Editing an antibody Fv against ribosomal protein bL21

The target was the bacterial large ribosomal subunit protein bL21: MAKNISTMPQFDHYAIFKTGGKQYQALEGKTIAIEKLNAQQGEIVTFDTVLLRKVDNKVEIGQPYLQSTIKAIVVKHDKGPKIVVFKFKRRKKYRKKTGHRQLMTIIRVQSI

The starting Fv, numbered sequentially along each chain, was: VH: EVQLVQSGPELKKPGASVKVSCKASGYTFTNYFLNWVRQAPGQGLEWMGWINTDTGRPTYADDFKGRFVFSLDTSVSTAYLQISSLKAEDTAVYYCERWPYLSNWGQGTLVTVSS VL: DIQVTQSPSSLSASVGDRVTITCITSTDAGGLLNWYQQKPGKVPKLLISGASKLQPGVPSRFSGSGSGTDFTLTISSLQPEDVATYYCLQLDNALDTFGQGTKVEIK

Computed backbone of the complex, before any changes:
Amino acid sequence: MAKNISTMPQFDHYAIFKTGGKQYQALEGKTIAIEKLNAQQGEIVTFDTVLLRKVDNKVEIGQPYLQSTIKAIVVKHDKGPKIVVFKFKRRKKYRKKTGHRQLMTIIRVQSI
Amino acid sequence: EVQLVQSGPELKKPGASVKVSCKASGYTFTNYFLNWVRQAPGQGLEWMGWINTDTGRPTYADDFKGRFVFSLDTSVSTAYLQISSLKAEDTAVYYCERWPYLSNWGQGTLVTVSS
Amino acid sequence: DIQVTQSPSSLSASVGDRVTITCITSTDAGGLLNWYQQKPGKVPKLLISGASKLQPGVPSRFSGSGSGTDFTLTISSLQPEDVATYYCLQLDNALDTFGQGTKVEIK
């Protein structure tokens, strides 16, 4: 088990939400990496595109979205893995390598 | 200005109960979990768990399941730590802490348990 | 089970010495590791967040580095006011975990 708690809350209380064209699972107190947001570290962000919510063994499914929102705190901004792109011309020439990294925001889920 | 103000020191006998308060001001109380941290005399910091201030749901570290209860009164932006059936080994300073990246700590509450 | 192991448990050094404290986590911390200072009789104070971000008002002789499971706090030139116990904290997956602490003293 990855935590010191004998009962893990990730399947008792969670939500599924959509942001930046992708779906994410939100569990209270857990961090997730999402598409970069324009927000500062420590800022509260909310998501209202909630597709599904499970709390206290009750499951709500959006049609398409629930009225609930998810609150999270911005932990940090980060770059994803570096992708190296090589461009070669004639065998007597070099070109510099160019790196590309997808921008991400790490958030910690506060409430679902 | 963010402040976390804790209740004063407590002297208790084994078997009694104690309730430590932590009153928050200067921010929206329900936006951040509140951590409880214990420090026994001469010892390191121990994370006890947190309470979700929006839902009231507590999460406890394994060593603190049982006699330790976190609760809230959101109408006065206050969190509580209750310890029942006090033992001498519960003698410690108890801190409340807002979200650790923002580093707001209460001043600590010394609980002393002795016969 | 997340475990955070700090070393050394204590050290004694002279003013001006370089001091290094390490923190090893049992799981990849993803750069979500903080360093705290607790001076005698005081509440803990955040020095470094996110492995390497120095907090406002913290002297530049403090620095943090590391990624994955291995993290380091460095004091480049130890000063008398740096006598304290230093703790790392891993934030992860609904739970937070302190290292056991490193007590720093002056010889």

All structures and binding outcomes described here were computed predictions, not measurements.

Trial 1 made the edit heavy N31→H, and with it the modelled complex seemed more loosely bound. The asparagine, in CDR-H1, had rested against target I44. The histidine variant could not be placed reliably, so a poor fit of the larger ring was only a possible explanation. The starting design remained the template, the best design so far.

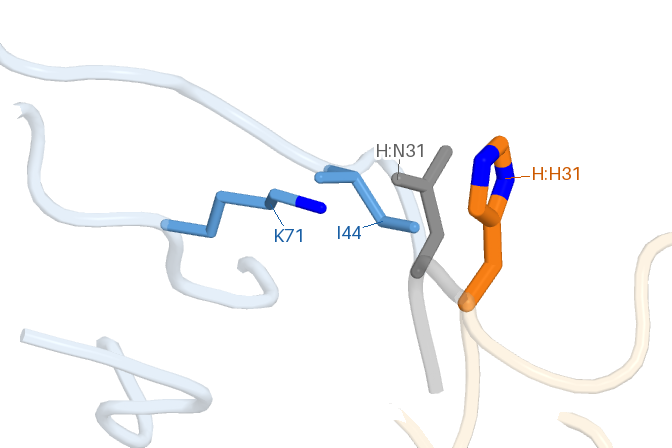
Heavy N31→H is shown near target I44 and K71, with the old side chain gray, the new one orange and target residues blue. Each close-up shows one of several predicted models, with close polar atoms joined by dashes; the description keeps to bonds found in a majority of the models.

Trial 2 tested light N93→W, which was predicted to come out far behind the template. This CDR-L3 asparagine had lain against target K3 and K30. With tryptophan there was no dependable binding arrangement, perhaps because the site had too little room for an indole ring.

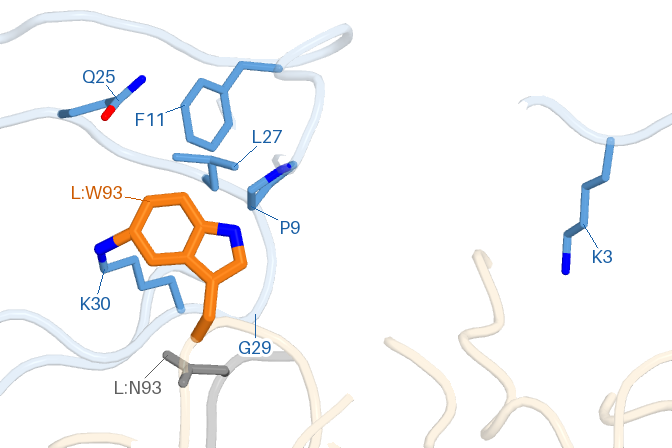
Light N93→W is shown with nearby target residues including K3, G29 and K30.

In trial 3, the variant with heavy N52→K and light N93→D performed far worse against the target than the template in the prediction. Heavy N52, in CDR-H2, had hydrogen-bonded to target E28 and the backbone of target Q110. A long lysine would probably struggle to reproduce that geometry, even with a charge suited to glutamate. The variant's placement was uncertain, however, and neither edit could be blamed alone.

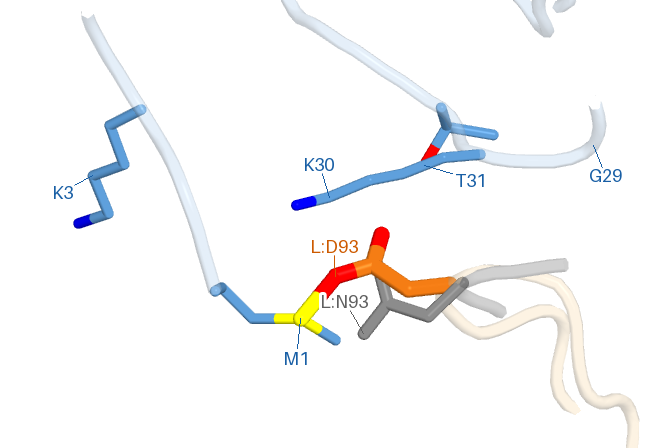
Light N93→D is shown with target M1, K3, G29, K30 and T31.

Following light G30→Y and light D96→E in trial 4, the binder was expected to hold the target far less tightly. Light G30, in CDR-L1, had only grazed target K76, while light D96, in CDR-L3, had formed a salt bridge with target R108. No trustworthy complex emerged. Replacing glycine may have strained the loop, or the longer acid may have misplaced its charge.

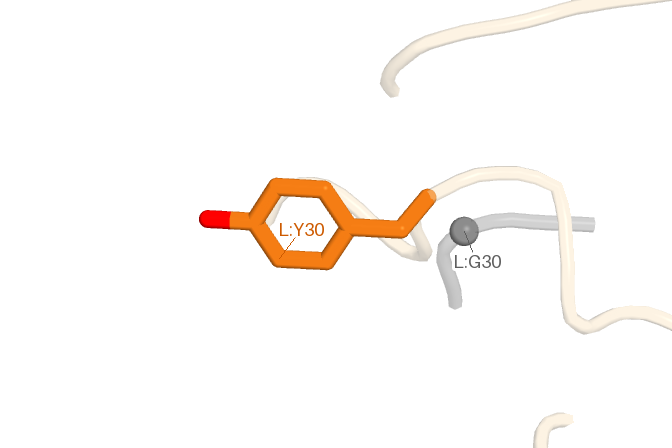
Light G30→Y is shown with no target residue close enough to draw.

In trial 5, predicted binding under heavy D54→F was improved. The CDR-H2 aspartate had made a salt bridge with target K71 and a hydrogen bond to target S111; phenylalanine instead packed against target K71, Q110 and S111. Exposed salt bridges often contribute little because water competes for both partners, so covering this patch with a ring was plausibly worth more. Heavy N31 also gained a backbone hydrogen bond to target Q110, while light L32 left target T31. This variant became the template.

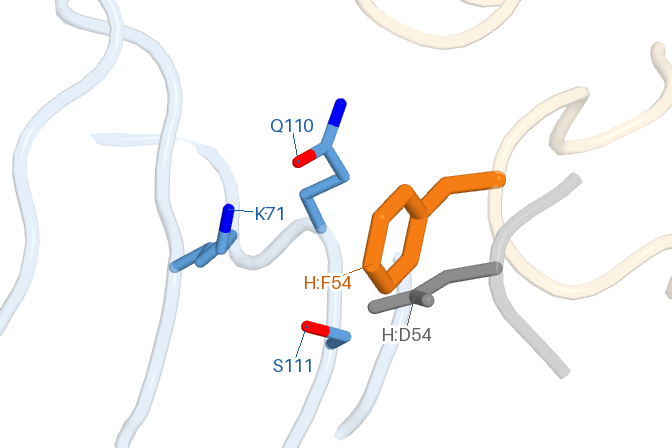
Heavy D54→F is shown with target K71, Q110 and S111.

With light L91→V in trial 6, the modelled complex seemed about as tightly bound as before. Both side chains at this CDR-L3 position only brushed target R108. Nearby changes may have cancelled out: heavy P100 met target I73 and light L32 regained target T31, but heavy W99 left target V75 and light D96 lost its salt bridge. The edit was not kept.

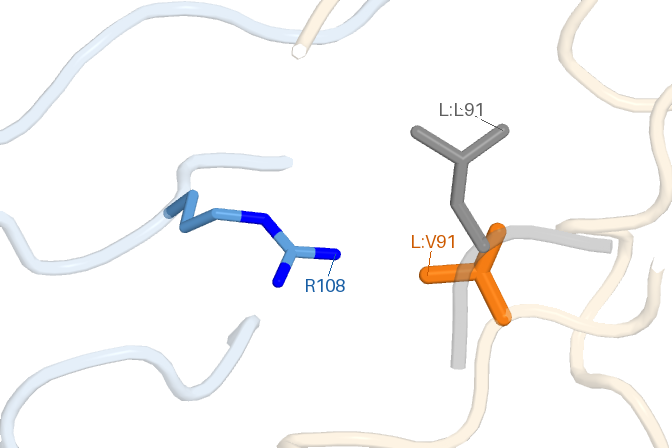
Light L91→V is shown with target R108.

Trial 7 tested heavy F33→T with light G31→M, a pair predicted to fall far behind the template. The CDR-H1 phenylalanine had pressed against target G29, R108 and Q110, and the backbone of light G31 had hydrogen-bonded to target K76. The variant had no well-defined position on the target. Losing the broad ring was a plausible cause, although replacing the CDR-L1 glycine could also have mattered.

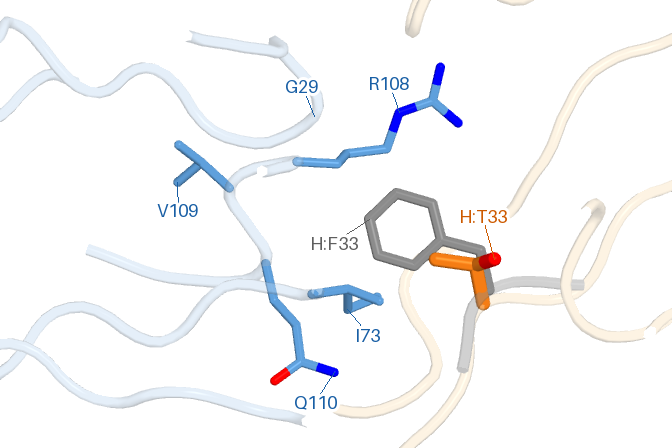
Heavy F33→T is shown laid onto the earlier design's pose, with target G29, I73, R108, V109 and Q110.

In trial 8, the variant carrying heavy L102→F and light D92→H was computed to perform better than the template. The CDR-H3 leucine had made no consistent contact, whereas phenylalanine reached target Q41 and G42. In CDR-L3, light D92 had made a backbone hydrogen bond to target R108, and histidine merely skimmed target T31. The new aromatic packing looked the likelier source of the gain, but the edits were not separated. Both entered the template.

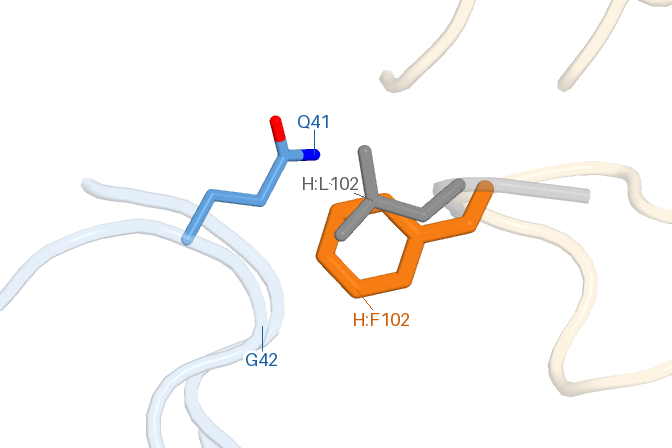
Heavy L102→F is shown with target Q41 and G42.

Following heavy N52→S and light N93→D in trial 9, the Fv was predicted to bind far less tightly. Heavy N52 had still linked target E28 to the backbone of target Q110, while light N93 had only faint contact with target G29, K30 and T31. Serine may have been too short to maintain that link. Yet the new structure was unreliable, and because trial 3 shared the light edit, either position could have been responsible.

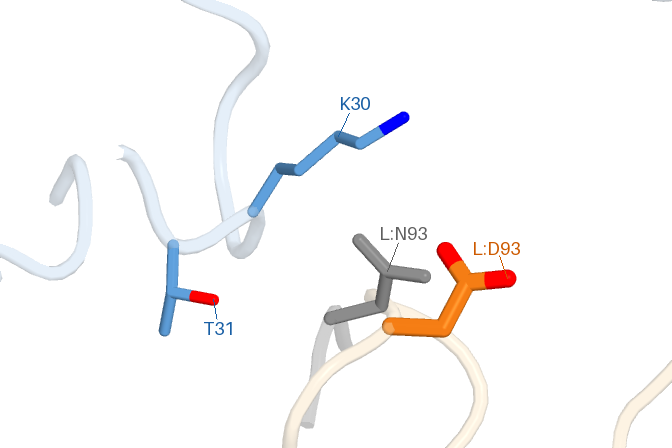
Light N93→D is shown with target K30 and T31.

In trial 10, predicted binding under heavy N31→Q, heavy T55→R, heavy F102→Y and light D96→E was severely impaired. All four original residues had engaged the target: heavy N31 at I44 and Q110, heavy T55 through a hydrogen bond to E28, heavy F102 at Q41 and G42, and light D96 at R108. Every replacement was larger, so crowding was possible, but without a credible complex the cause stayed unresolved.

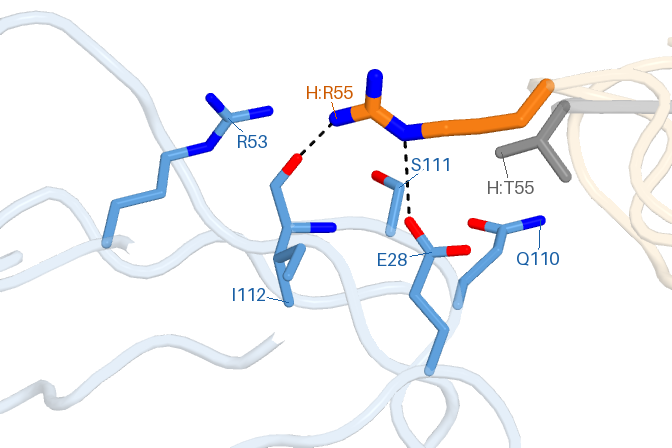
Heavy T55→R is shown with target E28, R53, Q110, S111 and I112.

With light G30→M, L33→I, N93→D and A94→E in trial 11, the modelled complex seemed more tightly bound. In CDR-L3, glancing contacts gave way to a salt bridge from light D93 to target K30 and packing of light E94 against the same lysine, suggesting that acids suited this spot. In CDR-L1, light M30 touched the target only marginally, and light I33 made no lasting contact. The binder also shifted, bringing heavy F33 and P100 onto target I73 and taking heavy W99 off target V75.

All four edits joined the template, with no single one earning the credit. Since light D93 was tolerated here, losing heavy N52 became the likelier explanation for trials 3 and 9.

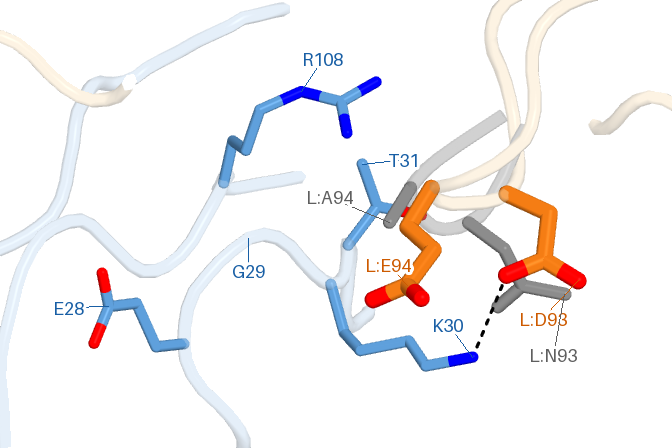
Light N93→D and A94→E are shown with target E28, G29, K30, T31 and R108.

Trial 12 tested heavy F33→V with light L91→E, and the prediction put it far behind the template. Heavy F33 had covered target G29, I73, R108 and Q110, and light L91 had made a backbone hydrogen bond to target R108. The variant found no convincing fit, despite the acid added near that arginine. As in trial 7, the result suggested a need for the ring, although a second edit again clouded the comparison.

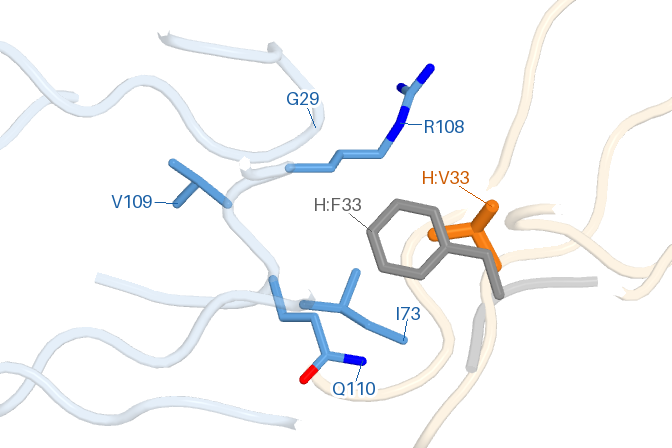
Heavy F33→V is shown with target G29, I73, R108, V109 and Q110.

In trial 13, the variant with heavy N31→D, heavy F54→D, light K53→S and light Q55→A was predicted to perform far worse than the template. Both new aspartates formed salt bridges with target K71, but the aromatic packing there disappeared, and heavy F33 lost target I73 and R108. The two CDR-L2 positions had little or no contact before or after. Read alongside trial 5, this suggested that charge pairing at target K71 was a poor substitute for the ring.

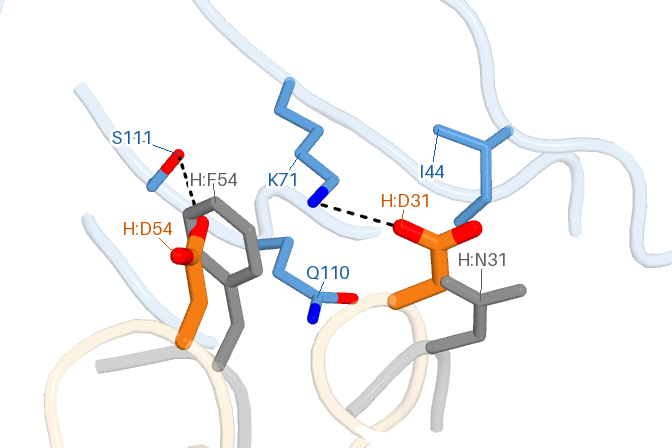
Heavy N31→D and F54→D are shown with target I44, K71, Q110 and S111.

Following light L91→V in trial 14, the binder was expected to bind less tightly. The backbone hydrogen bond from light L91 to target R108 faded to a passing touch, and heavy F33 came away from target I73. The same edit had been neutral in trial 6, when the template had neither contact to lose, so its cost apparently depended on the surrounding design.

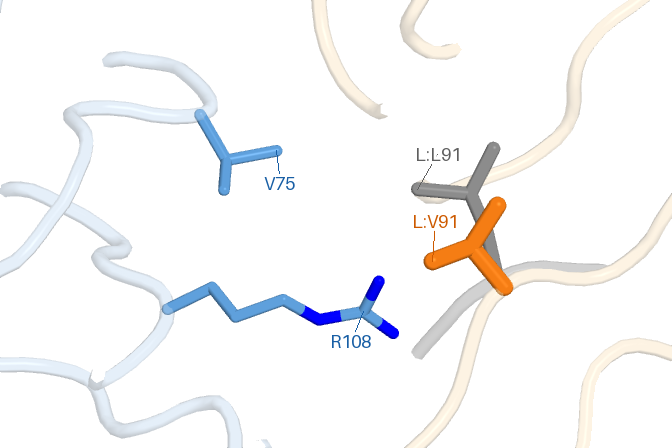
Light L91→V is shown with target V75 and R108.

In trial 15, computed binding under heavy L34→M and heavy W99→E was improved. The CDR-H3 tryptophan had by then scarcely reached target R108, whereas glutamate formed a salt bridge with it. Heavy position 34, in CDR-H1, had no stable contact with either side chain. Heavy Y101 gained packing on target T31 and heavy F102 on target Q41, while the backbone bond of heavy N31 moved from target Q110 to R108. The charge pair was a reasonable explanation, though methionine may have helped indirectly. Both edits were carried into the template.

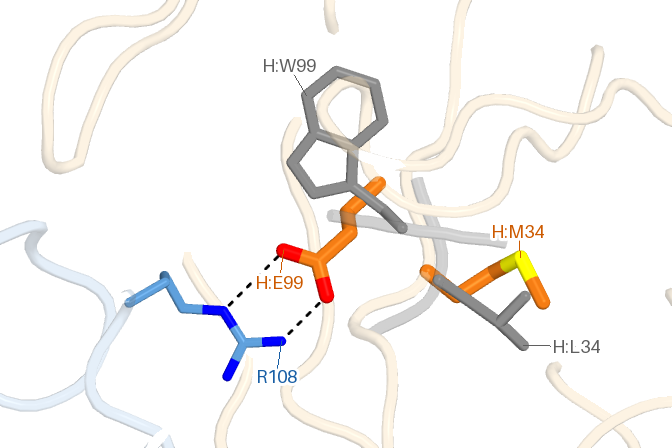
Heavy W99→E and L34→M are shown with target R108.

Trial 16 tested heavy W50→L with heavy F54→N, which was expected to land far behind the template. Heavy W50 had lain on target G29, where the lack of a side chain lets a flat ring approach the backbone; leucine only grazed target R108. Asparagine kept just a trace of contact with target S111 from the patch heavy F54 had covered. Lost aromatic surface in CDR-H2 probably explained the drop, though each ring's share was unknown.

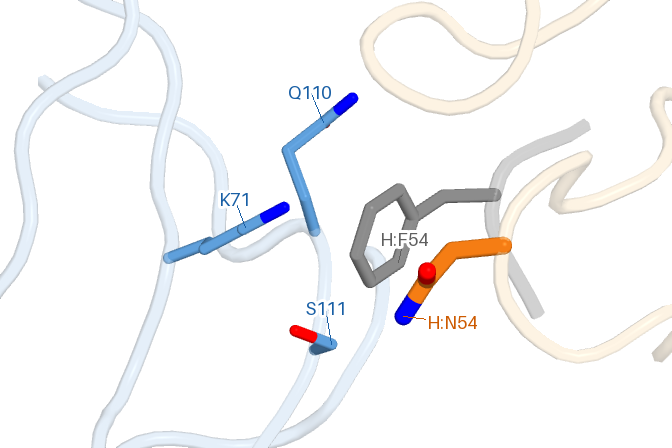
Heavy F54→N is shown with target K71, Q110 and S111.

With light S52→D in trial 17, the modelled complex seemed more loosely bound. Neither residue at this CDR-L2 position made a persistent contact. Elsewhere, heavy F33 lost target R108 and heavy Y101 lost target T31, while several hydrogen bonds were rearranged. The contacts offered no direct explanation, and the edit was dropped.

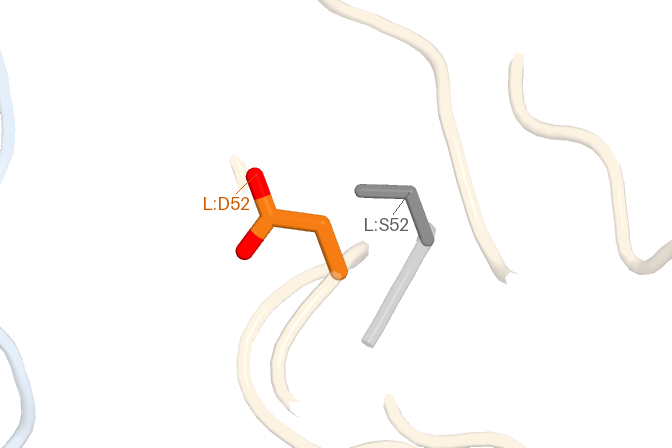
Light S52→D is shown with no target residue near enough to draw.

The best design overall came from trial 15 and was predicted to be far better than the start: VH: EVQLVQSGPELKKPGASVKVSCKASGYTFTNYFMNWVRQAPGQGLEWMGWINTFTGRPTYADDFKGRFVFSLDTSVSTAYLQISSLKAEDTAVYYCEREPYFSNWGQGTLVTVSS VL: DIQVTQSPSSLSASVGDRVTITCITSTDAMGLINWYQQKPGKVPKLLISGASKLQPGVPSRFSGSGSGTDFTLTISSLQPEDVATYYCLQLHDELDTFGQGTKVEIK

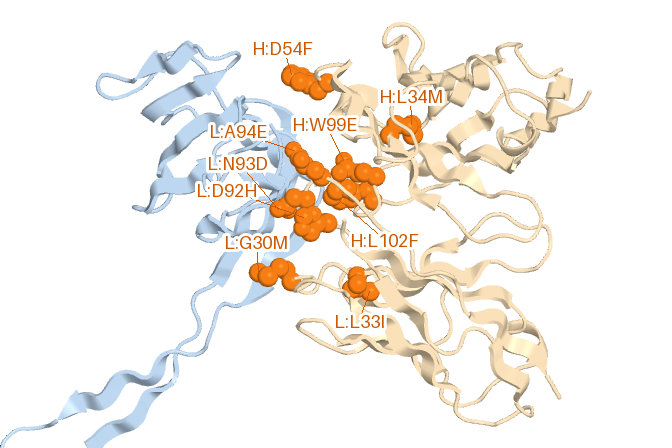
The whole final complex is shown with the target pale blue, the binder pale orange and the side chains that differ from the start as orange spheres.

Taken together, the predictions favored an interface carried mainly by aromatic side chains of the heavy chain. Heavy F33 covered target G29, R108 and Q110, heavy W50 lay on target G29, heavy Y101 met target T31 and V75, and heavy F102 reached target Q41, G42 and I73. The clearest evidence was for heavy F54 over target K71, Q110 and S111, the only gain made by a lone edit.

Around those rings, the predictions favored closely matched polar groups: heavy N52, T55 and R57 at target E28, asparagine at heavy 31 beside target I44, glutamate at heavy 99 facing target R108, and acids at light 93 and 94 beside target K30. Those acids arrived with other edits, and in the final model light D93 packed on target K30 and hydrogen-bonded to target T31, so charge was probably only part of its role.

The predictions disfavored histidine at heavy 31, tryptophan at light 93, aspartate at light 52 and, in the later template, valine at light 91. Variants that shrank the rings at heavy 33, 50 or 54, replaced heavy N52 or lengthened light D96 all fared far worse, though always with accompanying edits. Above all, the models favored keeping well-seated rings, and adding charged partners where the existing side chain made little contact.